# An antibody Fv against a Bilophila cupin

The target was a Cupin 2 domain-containing protein from Bilophila.

Target sequence (residues cited without a prefix): MNGKRNILFVDKDAYPSLEEPELFDTLAAGAGSIRVERIVSNGQVTPEGEWYDQDLDEWVVVLEGEARLHYMDGEEVGLKKGDSLFLPKRRKHRVVYTSSPCIWLAIHADLLTPQSVVADAI

Starting Fv (heavy chain H:, light chain L:, each numbered sequentially): VH: EVQLVESGAEVKKPGASVKVSCKASGYLFTNDIIHWVRQAPGQRLEWMGWIMFGRFYTKYSQKFQDRVTITRDTSASTAYMELSSLRSEDTAIYYCARSEGPSTDEDGRRKSVAMDYWGQGTLVTVSS VL: QSALTQPASVSGSPGQSITISCTGTSSDFGKRNYVSWFQQHPGKAPKLMLYDVSKRPSGVSSRFSGSKSGNTASLTISGLQAEDEADYYCSSDPRGKDMVFGGGTKLTVL

Computed backbone of the complex, before any changes:
Amino acid sequence: MNGKRNILFVDKDAYPSLEEPELFDTLAAGAGSIRVERIVSNGQVTPEGEWYDQDLDEWVVVLEGEARLHYMDGEEVGLKKGDSLFLPKRRKHRVVYTSSPCIWLAIHADLLTPQSVVADAI
Amino acid sequence: EVQLVESGAEVKKPGASVKVSCKASGYLFTNDIIHWVRQAPGQRLEWMGWIMFGRFYTKYSQKFQDRVTITRDTSASTAYMELSSLRSEDTAIYYCARSEGPSTDEDGRRKSVAMDYWGQGTLVTVSS
Amino acid sequence: QSALTQPASVSGSPGQSITISCTGTSSDFGKRNYVSWFQQHPGKAPKLMLYDVSKRPSGVSSRFSGSKSGNTASLTISGLQAEDEADYYCSSDPRGKDMVFGGGTKLTVL
């Protein structure tokens, strides 16, 4: 898995009946200071030859439009409305395409990896 | 990592009630579930019910629904199970156990829930 | 409350493999394969060994594996060791019904 998850999609059989509890999904977890931002792109991309190399983990979701990212190791990820992505700290990446518009919600913090989200203190 | 610590052993007479506590150390998400499961001497595990720790959902086993009440105090990180109208056959070890609440995986399908952390058990003895 | 059926006891020698079965009805398992297995040593709380039929929690040896065919789930322990001697319980979490446990299997390592 490339860390991508569409947060709008729920399998038809997963919806609760009225007699069942709601479904509660932890999409990201972490400790310490947190920064939440909305990013508005209108076709902007990372300049040629430049790479993001971040000190904090990032969890990001596309709320409107679409985008494409390239990792320095050659992996590519396309994101459309509802797609979320976990970006590990220090993993170099660049945005190579954004739609007009593309609206993102991003969380920057020391995050747990998606497969190791746990209920206890780290 | 979550640790669950239960209250001490109790001796009760038939007809009385018992209230067992289960205190979590570490972090519980508001949608985590605390189950109550009992085990009579030499017998199988019996599920009694659960409570979603920071929400308003509770479920009781059909066998126990008329005698069991499960509650919690979120500020104390503690869940409680109270069993009323005790009989000798209620003599058992009462465990609390934690699982994640109802959720979906990355494909939008329901995840299974698993009781991954257990309390040490509380012996309740009912004798005349 | 219904129960899943397990053999009362199973035995094996160190280094061998053993399998413990867990049989129920289709309603005991429901549409989803939410089967867990627990190990319980005398005087101790149960420990989760497998969930979702075959998934291992962190820290559980790969000697423990699981499968399910129809209404029978199986726990297999390979390379038996003395510390594997314990009681083993299966459970199922059928949607819309009470959670159920098996009757338990005592594993003896000879």

All structures and binding effects were computed predictions, not measurements.

## CDR-H3 and its neighbors

The first step was H:E100→L/L:R95→K. The glutamate had no stable partner, while the arginine formed a salt bridge with E20 and hydrogen bonds to the D13 and Y15 backbone. Predicted target engagement improved, and this became the working design. In a shifted pose, H:L100 rested against A121 and L:K95 against E20. L:R32 took over the salt bridge, and H:D116 and L:Y51 reached I122. Leucine probably suited the target's nonpolar C-terminal side chains, although neither swap was tested alone.

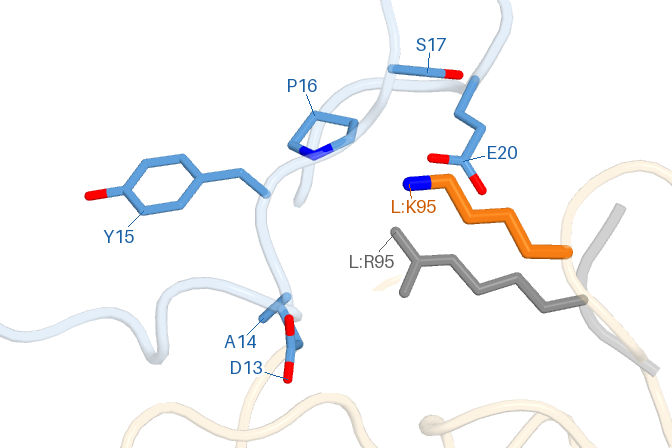
L:R95→K near D13, Y15 and E20, with the old side chain gray, the new one orange and target residues blue. Here and below, any dashes link polar atoms that lie close in one sampled model; only those that persist from model to model count as bonds in the text.

Next came H:Y27→L/H:D107→V/H:R110→D. H:Y27 had no lasting contact and H:D107 grazed F9, while H:R110 lay against A14 and L23 and hydrogen-bonded to the A14 backbone. The swaps greatly weakened predicted binding, leaving no reliable pose. Aspartate lacks arginine's reach and donor groups, and nearby E20 may have repelled it.

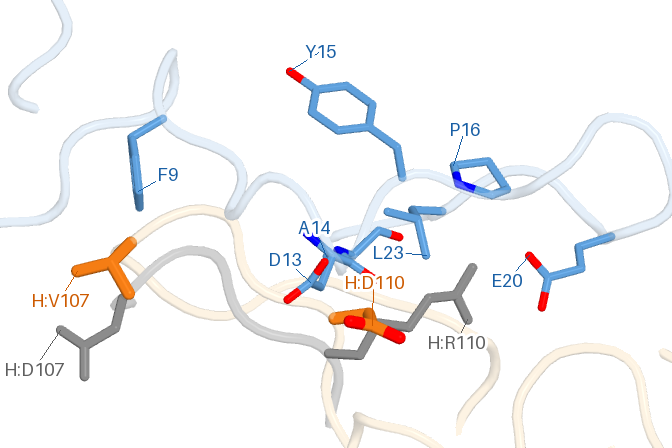
H:R110→D/H:D107→V overlaid on the working design's pose, near F9, A14, E20 and L23.

H:Y57→A/H:E106→Y/H:R109→T replaced a tyrosine that touched P21 and F24 and hydrogen-bonded to E22, a glutamate against R5, and an arginine against D11. The net effect was to leave predicted binding about as it was, and the swaps were not kept. H:A57 only brushed P21 and L:K95 left E20, but H:T109 still met D11, and H:Y106 spread across M1, K4 and R5. The ring gained at one site may have offset the ring lost at another.

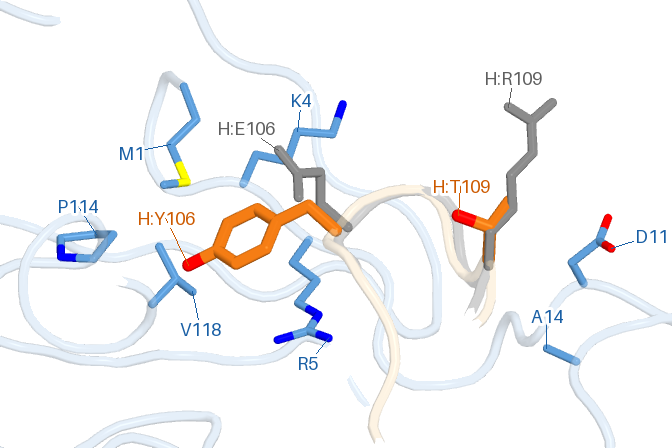
H:E106→Y/H:R109→T beside M1, K4, R5 and D11.

H:R98→K/H:R110→V/H:Y117→N altered two residues that skimmed A121, along with H:R110, the partner of A14 and L23. With these in place, modelled engagement was far worse, and no dependable pose emerged. Valine, like aspartate before it, could not supply the side-chain hydrogen bond to A14, a plausible shared cause.

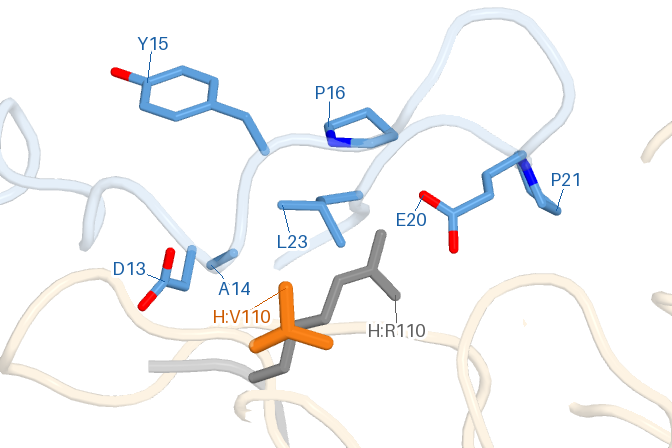
H:R110→V overlaid on the working design's pose, near A14, E20 and L23.

In H:N31→D/H:T104→W, the asparagine had rested on F24, and the threonine had hydrogen-bonded to R5 and D25 through both backbone and side chain. Predicted engagement fell sharply, and the complex could not be placed with confidence. Tryptophan was probably too bulky for this polar site, though a new charge beside F24 may also have hurt.

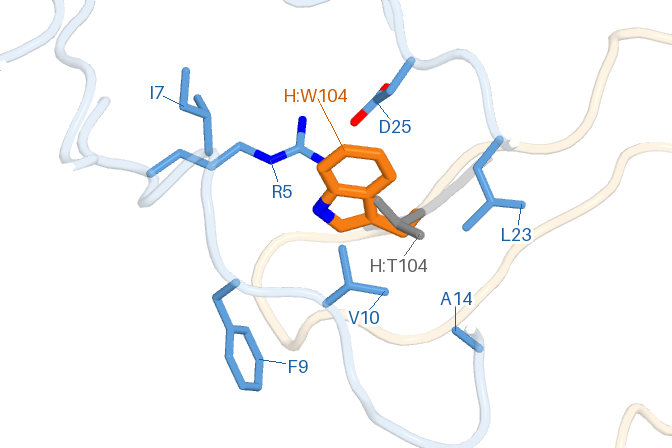
H:T104→W among R5, F9, L23 and D25.

## Around E20 and the target's C-terminus

L:R32→F/L:Y51→W changed the arginine that held E20 and the D13 and Y15 backbone, and a framework tyrosine against I122. The pair severely weakened computed binding and gave no trustworthy pose. Phenylalanine has neither charge nor side-chain donors, which may explain the loss, but the larger ring at L:51 could have contributed.

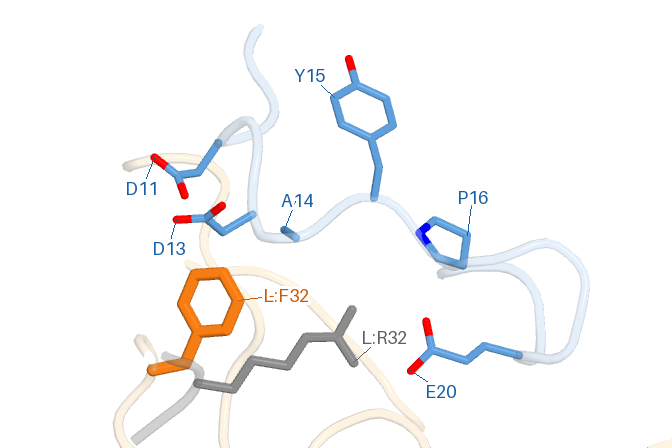
L:R32→F overlaid on the working design's pose, near D13, Y15 and E20.

H:L100→E/H:V113→L restored glutamate where leucine had met A121, and enlarged a valine with no regular target contact. What this did was cut predicted binding steeply, with no reliable pose. The result fit a nonpolar preference at H:100, although H:L113 might also have disturbed the loop.

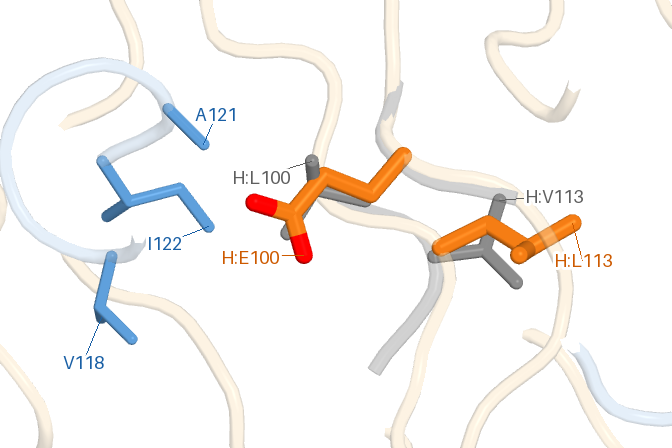
H:L100→E/H:V113→L overlaid on the working design's pose, near V118, A121 and I122.

L:K31→N/L:R32→N removed two CDR-L1 charges, one just reaching D13 and the other paired with E20. With both swaps in place, the target was predicted to be engaged less well. Neither asparagine kept a stable contact. However, L:K95 met A14 and formed a salt bridge with E20, which also accepted a hydrogen bond from the L:G96 backbone. These replacements may have cushioned the loss.

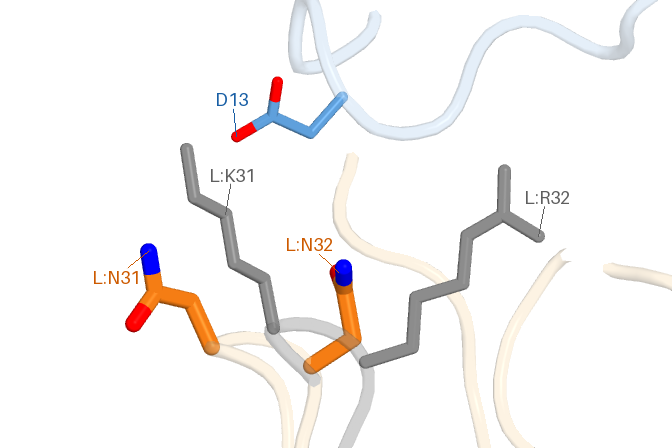
L:K31→N/L:R32→N near D13, with the earlier binder overlaid on the new pose.

## CDR-H2 and the P21–F24 patch

H:M52→I/H:R109→H replaced a methionine spanning P21 and F24 and the arginine against D11. Predicted engagement was reduced. H:H109 retained D11, but H:I52 reached only P21, perhaps because it was shorter and branched. Elsewhere, hydrogen bonds to the D13 and A14 backbone and the H:D116 contact with I122 disappeared, while H:P102 and L:K95 gained contacts, so the cause may not have been local.

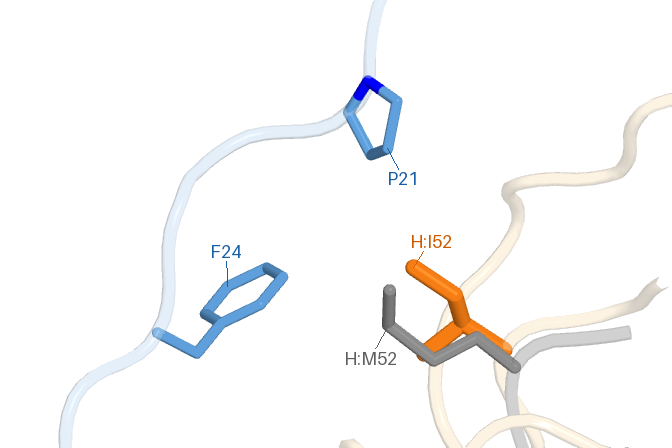
H:M52→I beside P21 and F24.

H:Y27→F/H:Y57→F removed hydroxyls from H:Y27, which had no settled partner, and H:Y57, which bonded to E22 and covered P21 and F24. The swaps weakened predicted binding. H:F27 remained unengaged, while H:F57 lay along E19, E20 and P21. The hydroxyl may have positioned the ring, yet alanine had been tolerated here alongside other swaps, so that bond did not appear indispensable.

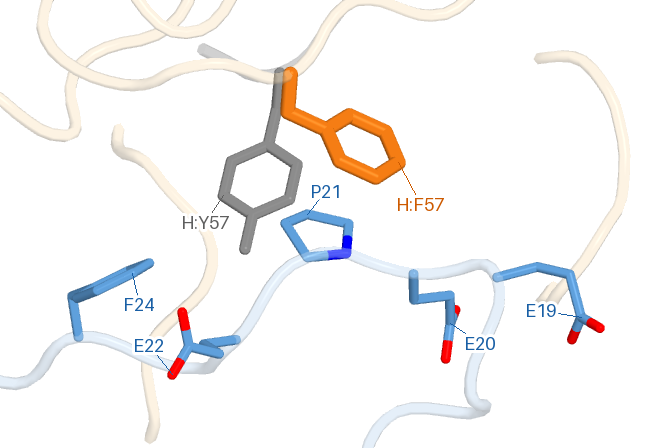
H:Y57→F among E19, E20, P21, E22 and F24.

## The CDR-H3 tip and the target's N-terminal segment

In H:G108→Q/H:R109→S, the glycine had shared a backbone hydrogen bond with D11, and the arginine had leaned on the same residue. The result was a large drop in predicted binding, without a credible pose. Since threonine and histidine at H:109 had both preserved the D11 contact, the likelier cause was losing a backbone shape that glycine allows.

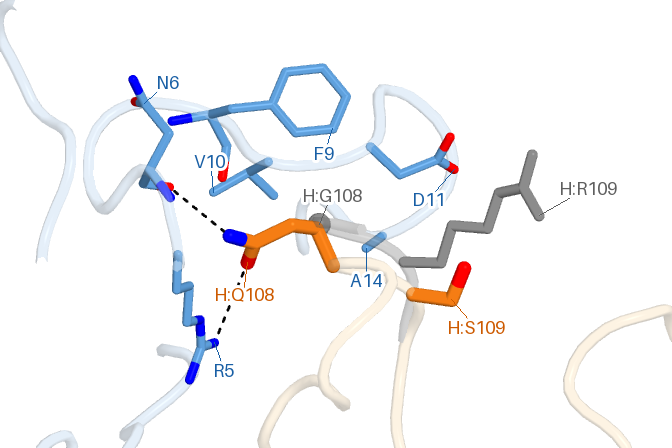
H:G108→Q/H:R109→S near F9, V10 and D11.

H:T104→S/L:Y51→K trimmed the threonine bonded to R5 and D25 and replaced the tyrosine against I122. With this pair in place, computed engagement was far worse, and the pose was uncertain. Serine kept a hydroxyl but lacked the methyl that may have oriented it, while lysine put a charge near a nonpolar side chain. Either could have been responsible.

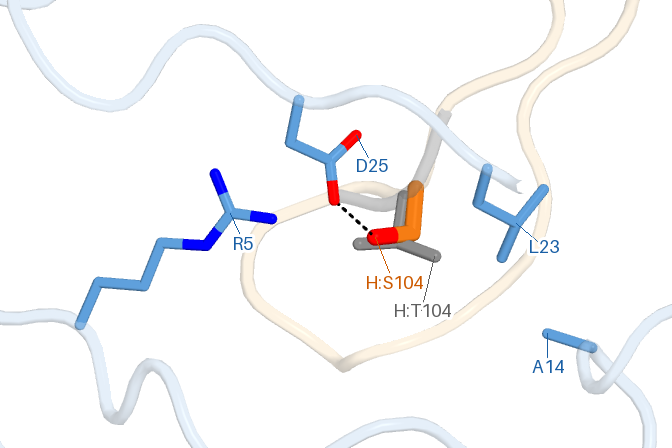
H:T104→S among R5, A14, L23 and D25.

H:D105→E/H:E106→F changed two partners of R5, the first bonded through its backbone and the second lying against it. Predicted engagement improved, and this became the working design. H:E105 only grazed R5, while H:F106 rested on it. L:K95 gained a salt bridge with E20, and L:P57 lost touch with I122. An aromatic face can sit favorably against arginine, a possible reason that also fit the earlier tyrosine at H:106.

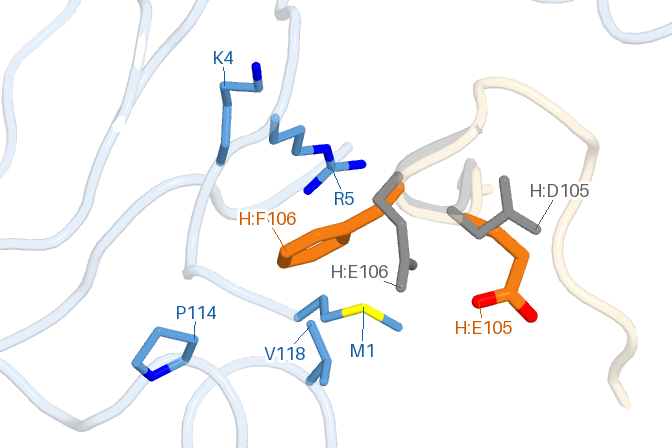
H:D105→E/H:E106→F near M1, K4, R5, P114 and V118.

## The flanks of CDR-H3 and the interface rim

H:R98→Y/L:S58→M replaced residues that lightly touched D120 and I122, respectively. The swaps greatly weakened predicted binding. Neither new residue held a contact, and the pose shifted, separating H:R109 from D11 and breaking the L:K95 salt bridge with E20. H:R98 may have supported the base of CDR-H3, which would also fit the loss in the step that put lysine there.

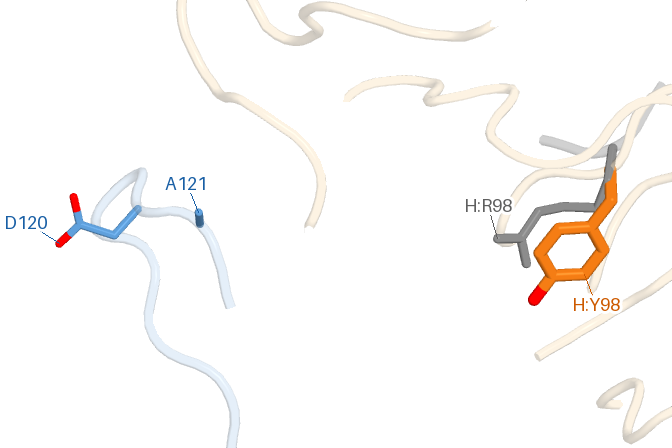
H:R98→Y near D120 and A121.

H:D107→G/H:A114→P altered residues in glancing contact with F9 and I122, respectively. What the pair did was reduce predicted binding drastically, leaving no dependable pose. Such faint contacts did not explain the result, but flexible glycine and rigid proline could each have reshaped the loop.

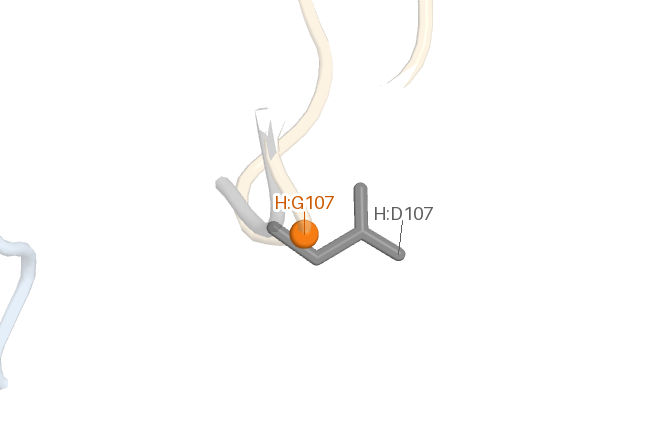
H:D107→G, with no target residue close enough to be drawn.

In H:N31→F/L:Y51→V, the asparagine had lain against F24 and the tyrosine against I122. With these swaps in place, modelled engagement was worse. H:F31 still met F24, but L:V51 scarcely reached I122. The pose moved, L:R32 traded E20 for D11, and L:K95 gained A14 and Y15, while H:R109 lost D11 and H:R110 its bond to A14. Lost support from L:51 or added bulk at H:31 may have displaced the binder.

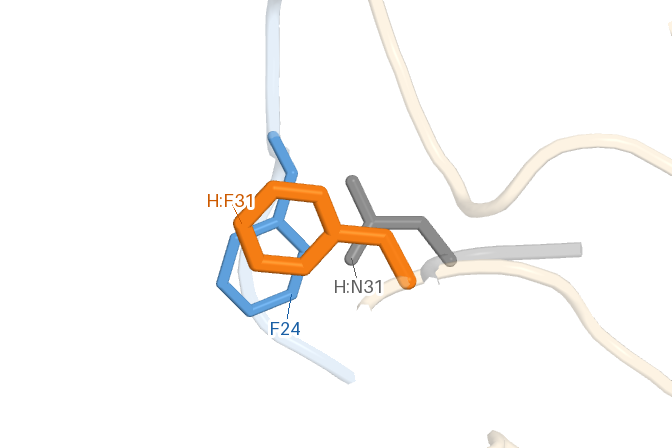
H:N31→F beside F24.

H:R55→Q/H:E105→D/H:D116→F changed an arginine against F24, a glutamate grazing R5 and an aspartate against I122. Together the swaps strengthened predicted binding and were kept. H:Q55 retained F24, H:D105 recovered its backbone bond to R5, and H:F116 covered D120 and A121. In addition, H:V2 reached I122, and H:F106 extended to G3 and K4. Replacing a carboxylate with a ring near acidic D120 plausibly helped, though its contribution was not isolated.

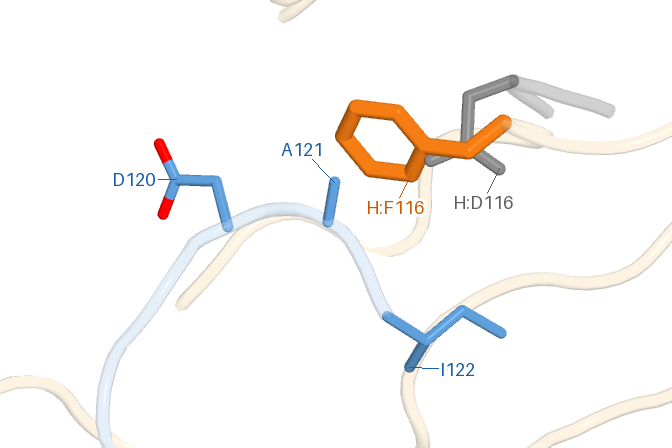
H:D116→F beside D120, A121 and I122.

## The interface as a whole

That step gave the best design, which carried H:R55→Q/H:E100→L/H:E106→F/H:D116→F/L:R95→K. It was predicted to bind far better than the starting Fv, with moderate confidence in the modelled interface.

Final sequence: VH: EVQLVESGAEVKKPGASVKVSCKASGYLFTNDIIHWVRQAPGQRLEWMGWIMFGQFYTKYSQKFQDRVTITRDTSASTAYMELSSLRSEDTAIYYCARSLGPSTDFDGRRKSVAMFYWGQGTLVTVSS VL: QSALTQPASVSGSPGQSITISCTGTSSDFGKRNYVSWFQQHPGKAPKLMLYDVSKRPSGVSSRFSGSKSGNTASLTISGLQAEDEADYYCSSDPKGKDMVFGGGTKLTVL

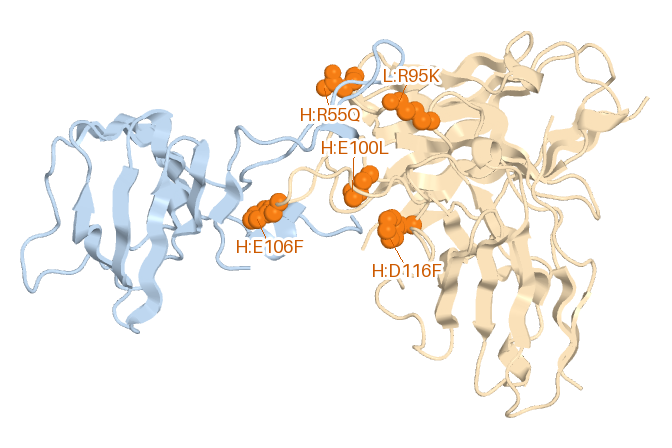
The final complex, with the target pale blue, the binder pale orange and side chains that differ from the start as orange spheres.

Because swaps always came in groups, the preferences at single positions remained inferences. The predictions favored an intact polar core in CDR-H3: threonine at H:104 for R5 and D25, glycine at H:108 for the D11 backbone, and arginine at H:110 for A14 and E20. They also favored positive side chains at L:32 and L:95 around E20, and methionine at H:52 with, less strictly, tyrosine at H:57 over P21 and F24.

Around that core, they favored nonpolar surface facing the target's two ends: an aromatic ring at H:106 beside R5, and leucine at H:100, phenylalanine at H:116 and tyrosine at L:51 along D120–I122. They disfavored designs that shortened H:R110, resized H:T104, neutralized L:R32, replaced H:R98 or L:Y51, or put glycine at H:107 together with proline at H:114.